Interviewer: The target is a bacterial DUF2237 domain-containing protein.

Target sequence: MADRNVLGGPLDPCGTEPLTGFYRDGCCSTGPQDLGRHTICGVVTAEFLAHQRSIGNDLSTPMPAYRFPGLVPGDRWCVTALNWLRAHEDGHACPVVLASTHEATLESVPLEVLRQYAVDVPDDLTDL

Starting nanobody sequence: QVQLVESGGGLVQPGGSLRLSCAASGFTFDYFEMYWVRQPPGKGLEWVSGIMASGGTTIYADSVEGRFTIIRDNDKKMVYLQMTSLKTEDTAVYYCAKGSTALDIFGFLYEGQGTQVTVSS

Computed backbone of the complex, before any changes:
């Protein structure tokens, strides 16, 4: 993959079961038609899923037209950047995998905010 | 329930103009990007235009760029498509569509019945 993550390294895959990504290739890649910026590799929680449903973003029900299987807590999914940021502001954001989160996320979500939810980077290293 | 109600279609001559409207309800409107898609006669659904939740970024299919303008009004929960310089190939049923974390490159879910635009001499 030629894409880079928010840490400046190569973009790692996010997940394949469920198979995620705007292009359904397992990666949080993006392009000009991806206005939602499906660039954050989130590890969804029950709390995040309930919050998303409350705002009209039901992520638990399958949607075959989108090749979307419905999510359960613990699943990895390339979530939309602005929607994730608003979940953070509402106190309900899910953890993220920074190595699998596309650098384009930084256009709308500061790395400092993402680091608060990272499951893949020790806090001590982020203080350097 | 998510509801999207399109209006403003009609019969127009080539070179003419129309403005389509989409009234949205049942979701937190300003959290989601919005799209216009269309279905030409005898063809599948094709993407036309999109607009970010904030209204700050718009994108257009190559076939309509420079002729169509997507606009949103977050206070009124409305999306518009201003169409000018219409061509016969713009004939289609036009739908608005709401963004989703579930969205992929190939699929758009539309909720409304659409509005017919017919461009004919």
């Amino acid at each position: 993959m030629a894409d880079r993550n928010v840490l400046g390294g190569p973009l790692d895959p996010c997940g394949t079961e469920p198979l995620t990504g705007f292009y359904r290739d397992g990666c949080c890649s993006t392009g000009p038609q991806d206005l939602g910026r499906h660039t954050i590799c989130g590890v969804v929680t029950a709390e995040f899923l309930a919050h998303q449903r409350s705002i009209g973003n039901d992520l638990s029900t399958p949607m075959p037209a989108y090749r979307f299987p419905g999510l359960v807590p613990g699943d990895r999914w390339c979530v939309t950047a602005l929607n994730w940021l608003r979940a953070h502001e509402d106190g309900h954001a899910c953890p993220v995998v920074l190595a699998s989160t596309h650098e384009a996320t930084l256009e709308s979500v500061p790395l400092e905010v993402l680091r608060q939810y990272a499951v893949d980077v020790p806090d001590d290293l982020t203080d350097l | 329930q998510v509801q999207l109600v399109e209006s403003g279609g009609g019969l127009v001559q080539p070179g003419g103009s129309l403005r389509l409207s989409c009234a949205a309800s049942g979701f937190t409107f300003d959290y989601f990007e919005m799209y216009w898609v269309r279905q030409p006669p005898g063809k599948g659904l094709e993407w036309v235009s999109g607009i970010m939740a904030s209204g700050g970024t718009t994108i257009y299919a190559d076939s309509v760029e420079g002729r169509f303008t997507i606009i949103r009004d977050n206070d009124k929960k409305m999306v518009y498509l201003q169409m000018t310089s219409l061509k016969t190939e713009d004939t289609a049923v036009y739908y608005c569509a709401k963004g989703s974390t579930a969205l992929d490159i190939f699929g758009f879910l539309y909720e409304g019945q659409g509005t017919q635009v017919t461009v004919s001499s």

Designer: Every structure and every effect on binding discussed here is predicted by computation, not measured.

Interviewer: What does the first trial, K98T at the base of the binder's CDR3 loop, do?

Designer: Predicted binding is greatly reduced. Lys98 hydrogen-bonds to the backbone of target Gly56, whereas threonine, probably too short to reach, makes no stable contact. The binder's Thr101 and Leu103 also lose their backbone hydrogen bonds to target His38. Lysine stays.

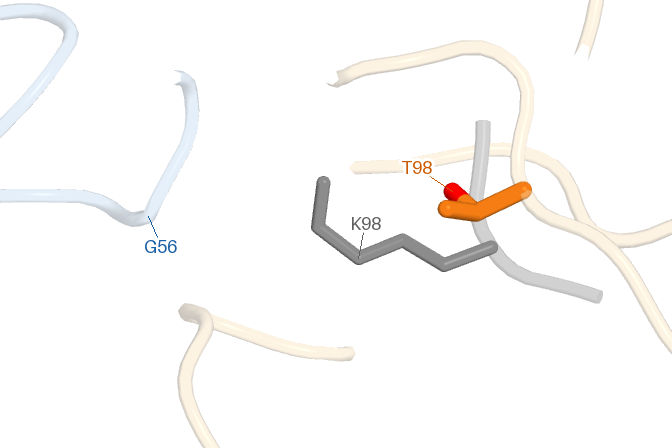
K98T beside target Gly56, with the old side chain in gray, the new one in orange and the target in blue. Throughout, dashed lines are the polar contacts of just the one model drawn; a bond that most other predictions lack is treated as absent in the text.

Interviewer: What about E33T, in CDR1?

Designer: Predicted affinity decreases. Either residue rests against target Leu35, but with threonine the binder's Tyr35 loses its contact there, and its Thr101 loses a backbone hydrogen bond to target Asn57. Glutamate may help position the surrounding residues, and it is retained.

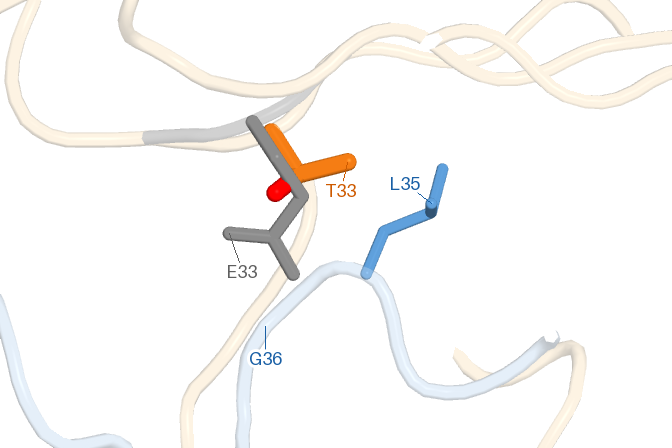
E33T with target Leu35 and Gly36.

Interviewer: How does A102V fare in CDR3?

Designer: It is inferior by the score. Valine keeps the backbone hydrogen bond to target Arg24 and the contact with Phe68, but loses alanine's contacts with Met63 and Tyr66. A branched side chain seems to fit this hydrophobic patch less well, so alanine remains.

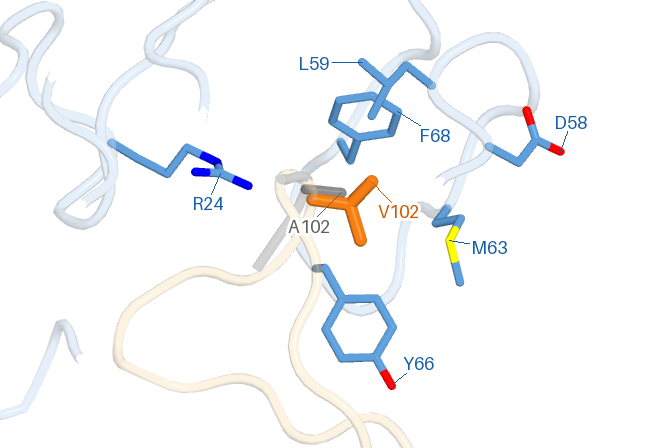
A102V among target Arg24, Met63, Tyr66 and Phe68.

Interviewer: And D30E, in CDR1?

Designer: Predicted binding is essentially unchanged. The backbone hydrogen bond from Asp30 to target Arg86 disappears, and glutamate only grazes target Leu82. That bond appears to matter little. The starting design is still the running best.

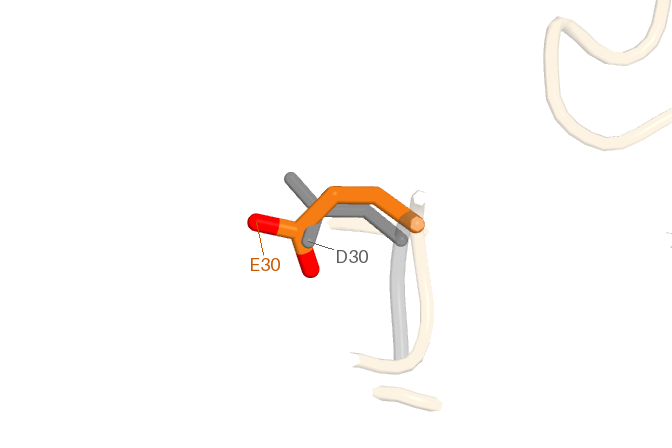
D30E, with no target residue near enough to be drawn.

Interviewer: What happens with L103Y, in CDR3?

Designer: Predicted affinity decreases, so leucine stays. It lies against target Phe22 and Tyr66, with its backbone hydrogen-bonded to His38. The bulkier tyrosine only brushes Phe22, Arg24 and His38. Gains elsewhere, including a hydrogen bond from binder Glu33 to the backbone of target Gly36, apparently do not compensate.

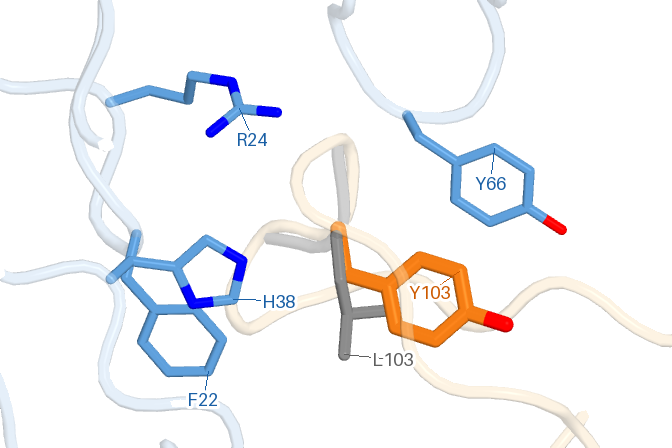
L103Y with target Phe22, Arg24, His38 and Tyr66.

Interviewer: In the same loop, what does S100H do?

Designer: It leaves predicted binding about the same. Histidine preserves the backbone hydrogen bond to target His38, adds contact with Asn57 and bonds to the backbone of Asp58. Meanwhile, binder Leu103 loses its hold on target Phe22 and His38. The gains and losses may cancel, and serine is retained.

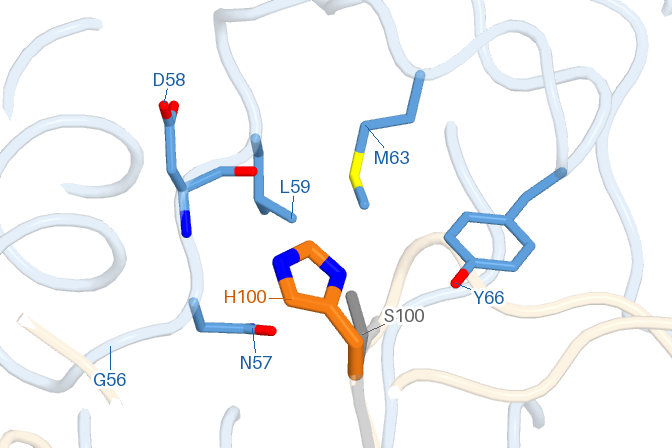
S100H near target Gly56, Asn57, Asp58 and Leu59.

Interviewer: How about T28E, in CDR1?

Designer: Predicted binding is improved, making this the running best. Both residues lie against target Ile55 and share a backbone-to-backbone hydrogen bond with it, so the direct contacts do not explain the gain. Binder Tyr31 trades target Ile55 for Leu82, and binder Thr101 gains a hydrogen bond to the backbone of target Thr80. The added negative charge may also suit the target's nearby Arg86.

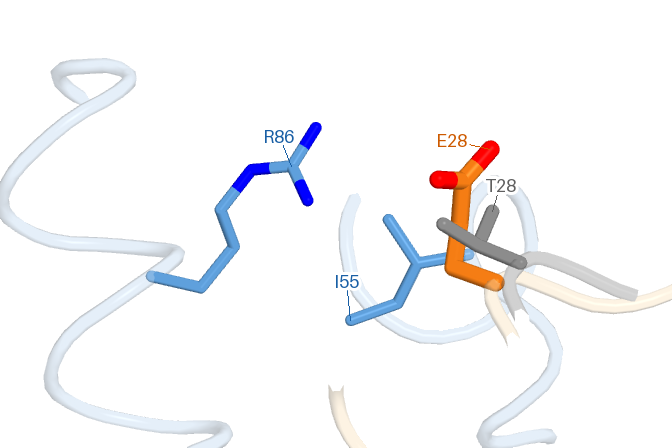
T28E with target Ile55 and Arg86.

Interviewer: With Glu28 in place, what comes of M52S in CDR2?

Designer: Predicted affinity increases, and the substitution is carried forward. Methionine presses against target Leu35, while serine hardly reaches it, but the binder's Thr57 now meets that leucine. Removing bulk may let the loop settle more comfortably around it.

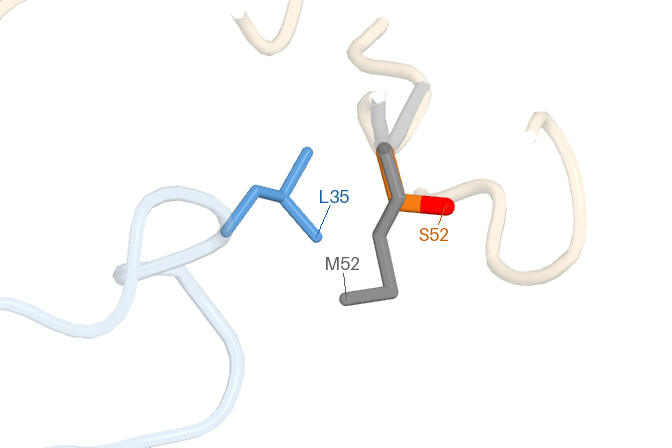
M52S beside target Leu35.

Interviewer: What is the effect of S100F on that design?

Designer: It is far inferior by the score and is dropped. Phenylalanine keeps the backbone hydrogen bond to target His38 and adds contacts with Met63 and Tyr66, but binder Thr101 loses its bond to the backbone of target Thr80. Since histidine is tolerated in the starting design, a ring alone is unlikely to be the problem. A larger, nonpolar one may disturb this partly polar site.

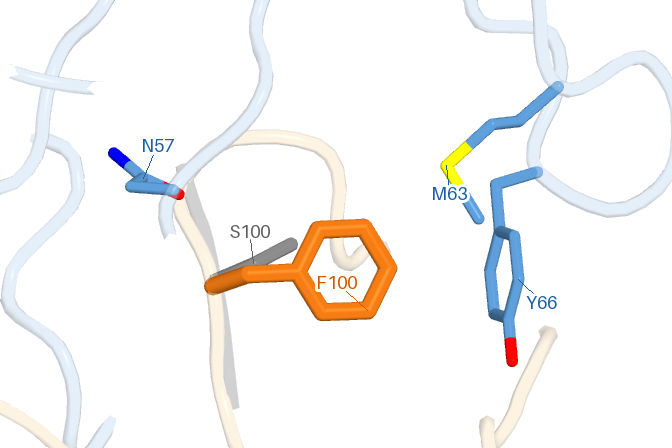
S100F with target Asn57, Met63 and Tyr66.

Interviewer: And D104P, further along CDR3?

Designer: That variant is superior by the score and becomes the running best. Proline keeps aspartate's contacts with target Arg24 and Tyr66 but gives up a salt bridge to Arg67. The contacts do not account for the gain. Proline restricts the backbone, so it may hold the loop in a suitable shape.

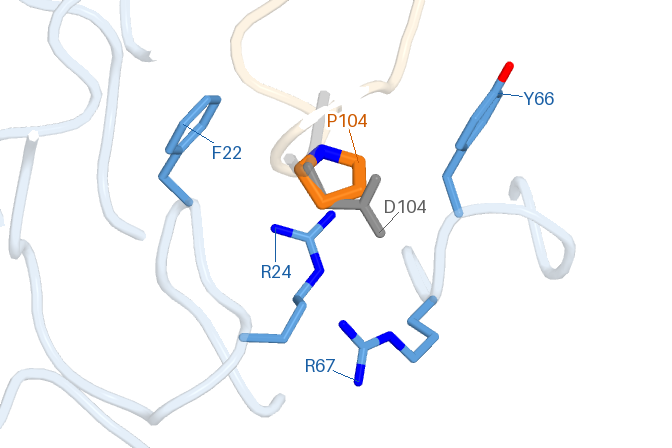
D104P among target Phe22, Arg24, Tyr66 and Arg67.

Interviewer: The running best now carries Glu28, Ser52 and Pro104. What does T101E do in CDR3?

Designer: Predicted affinity decreases sharply. Thr101 nestles against target Leu59 and Val79 and hydrogen-bonds to His38, Asn57, Trp77 and Thr80. Glutamate keeps much of this and adds a bond to Asn83, but its backbone no longer bonds to His38 or Asn57. A longer, charged side chain is probably costly in such an enclosed site. Threonine stays.

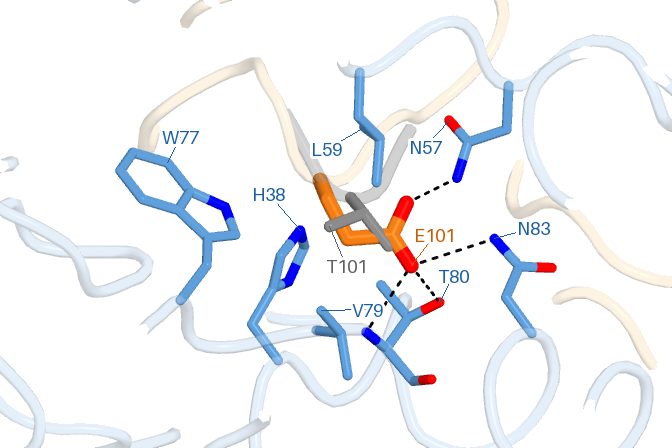
T101E surrounded by target His38, Asn57, Leu59, Trp77, Val79, Thr80 and Asn83.

Interviewer: How does L103S compare with the running best?

Designer: Predicted binding is reduced, so it is set aside. Serine maintains the backbone hydrogen bond to target His38 but loses leucine's contact with Tyr66. Together with the tyrosine trial, this suggests that the position suits a medium-sized hydrophobic side chain.

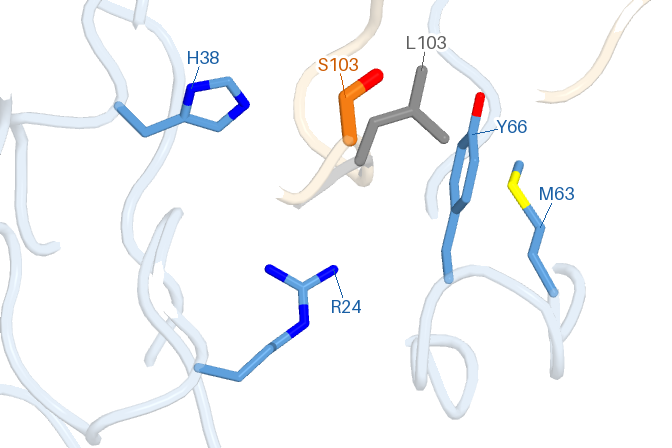
L103S with target Arg24, His38, Met63 and Tyr66.

Interviewer: What about G50N, at the start of CDR2?

Designer: There is a large decrease in predicted affinity, and glycine remains. Gly50 only skims target Leu35, and asparagine does little more with Gln33 and Leu35, so direct contacts say little. Binder Tyr31 loses a backbone hydrogen bond to target Asn83, and binder Glu33 loses contact with target Gly36. The added side chain may crowd neighbouring CDR1.

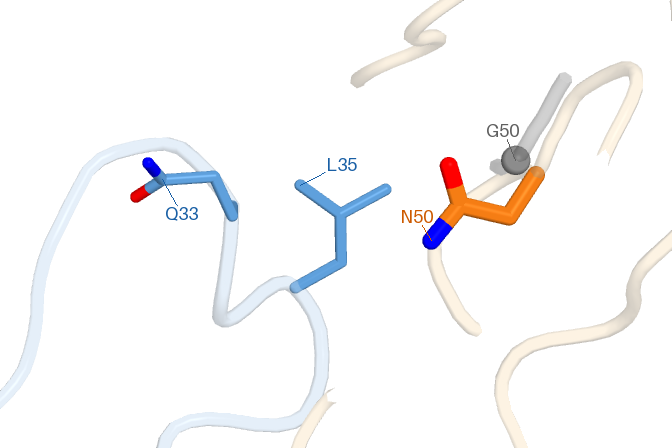
G50N near target Gln33 and Leu35.

Interviewer: Within CDR1, how does F32H turn out?

Designer: By the score it is inferior. Phenylalanine sits against target Ile55, Gly56, Asn57 and Asn83, all of which histidine touches only lightly. Binder Thr101 also loses its backbone hydrogen bond to target His38. The larger, nonpolar ring probably fills this space better, and it is kept.

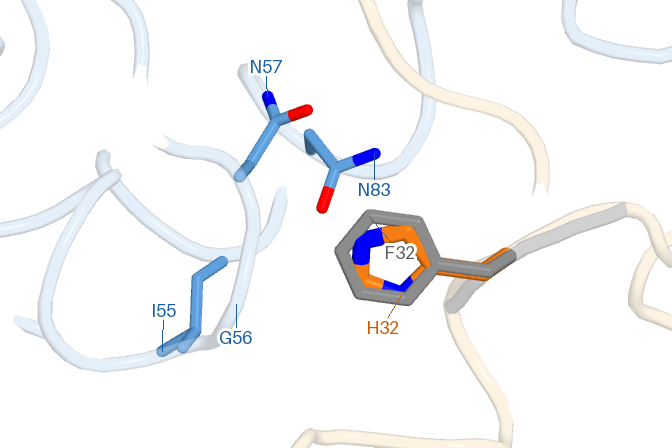
F32H with target Ile55, Gly56, Asn57 and Asn83.

Interviewer: What does K98T do when made in the current running best?

Designer: Predicted binding is again greatly reduced. The hydrogen bond to the backbone of target Gly56 is lost, and threonine finds no lasting partner on the target. Here the binder's bonds to target His38 survive, which suggests that lysine's reach to Gly56 matters in itself. Lys98 stays.

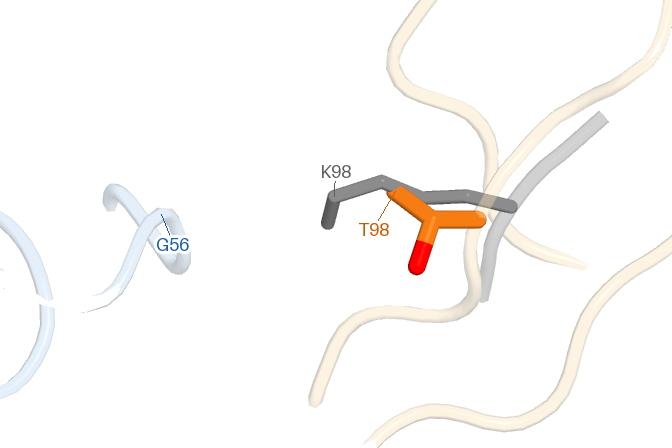
K98T beside target Gly56.

Interviewer: Which design is best overall?

Designer: The one combining T28E, M52S and D104P. It is far superior to the start by the score, and its interface is predicted with confidence. In this model, binder Glu28 also forms a salt bridge with target Arg86.

Final sequence: QVQLVESGGGLVQPGGSLRLSCAASGFEFDYFEMYWVRQPPGKGLEWVSGISASGGTTIYADSVEGRFTIIRDNDKKMVYLQMTSLKTEDTAVYYCAKGSTALPIFGFLYEGQGTQVTVSS

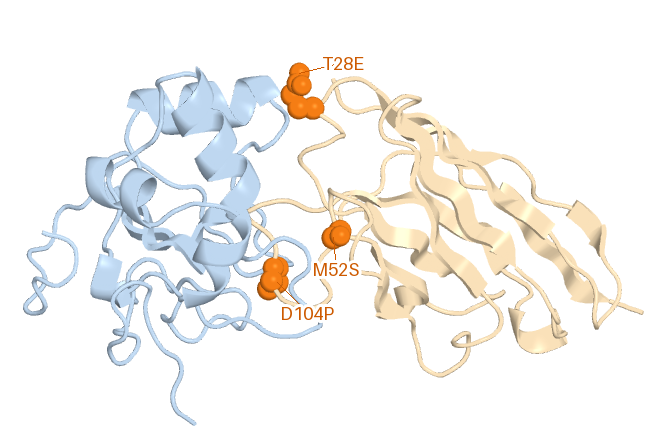
The whole final complex, with the target in pale blue, the binder in pale orange and the side chains that differ from the start as orange spheres.

Interviewer: What does this target want from a binder?

Designer: The predictions favor a CDR3 whose backbone hydrogen-bonds to target Phe22, Arg24, His38, Asn57 and Trp77. On the binder, that goes with a long lysine at 98, a polar residue such as serine at 100, a compact threonine at 101, a small alanine at 102, leucine at 103 and proline at 104.

In CDR1, they favor glutamate at 28 near target Arg86, phenylalanine at 32 against target Ile55, and glutamate at 33 beside target Leu35. Small residues at binder positions 50 and 52 also suit the surroundings of that leucine.

They disfavor threonine at 98 or 33, phenylalanine at 100, glutamate at 101, histidine at 32, extra bulk at 50 or 102, and tyrosine or serine at 103. Added contacts alone do not improve predicted binding, and preserving the fit of the loops appears to matter more.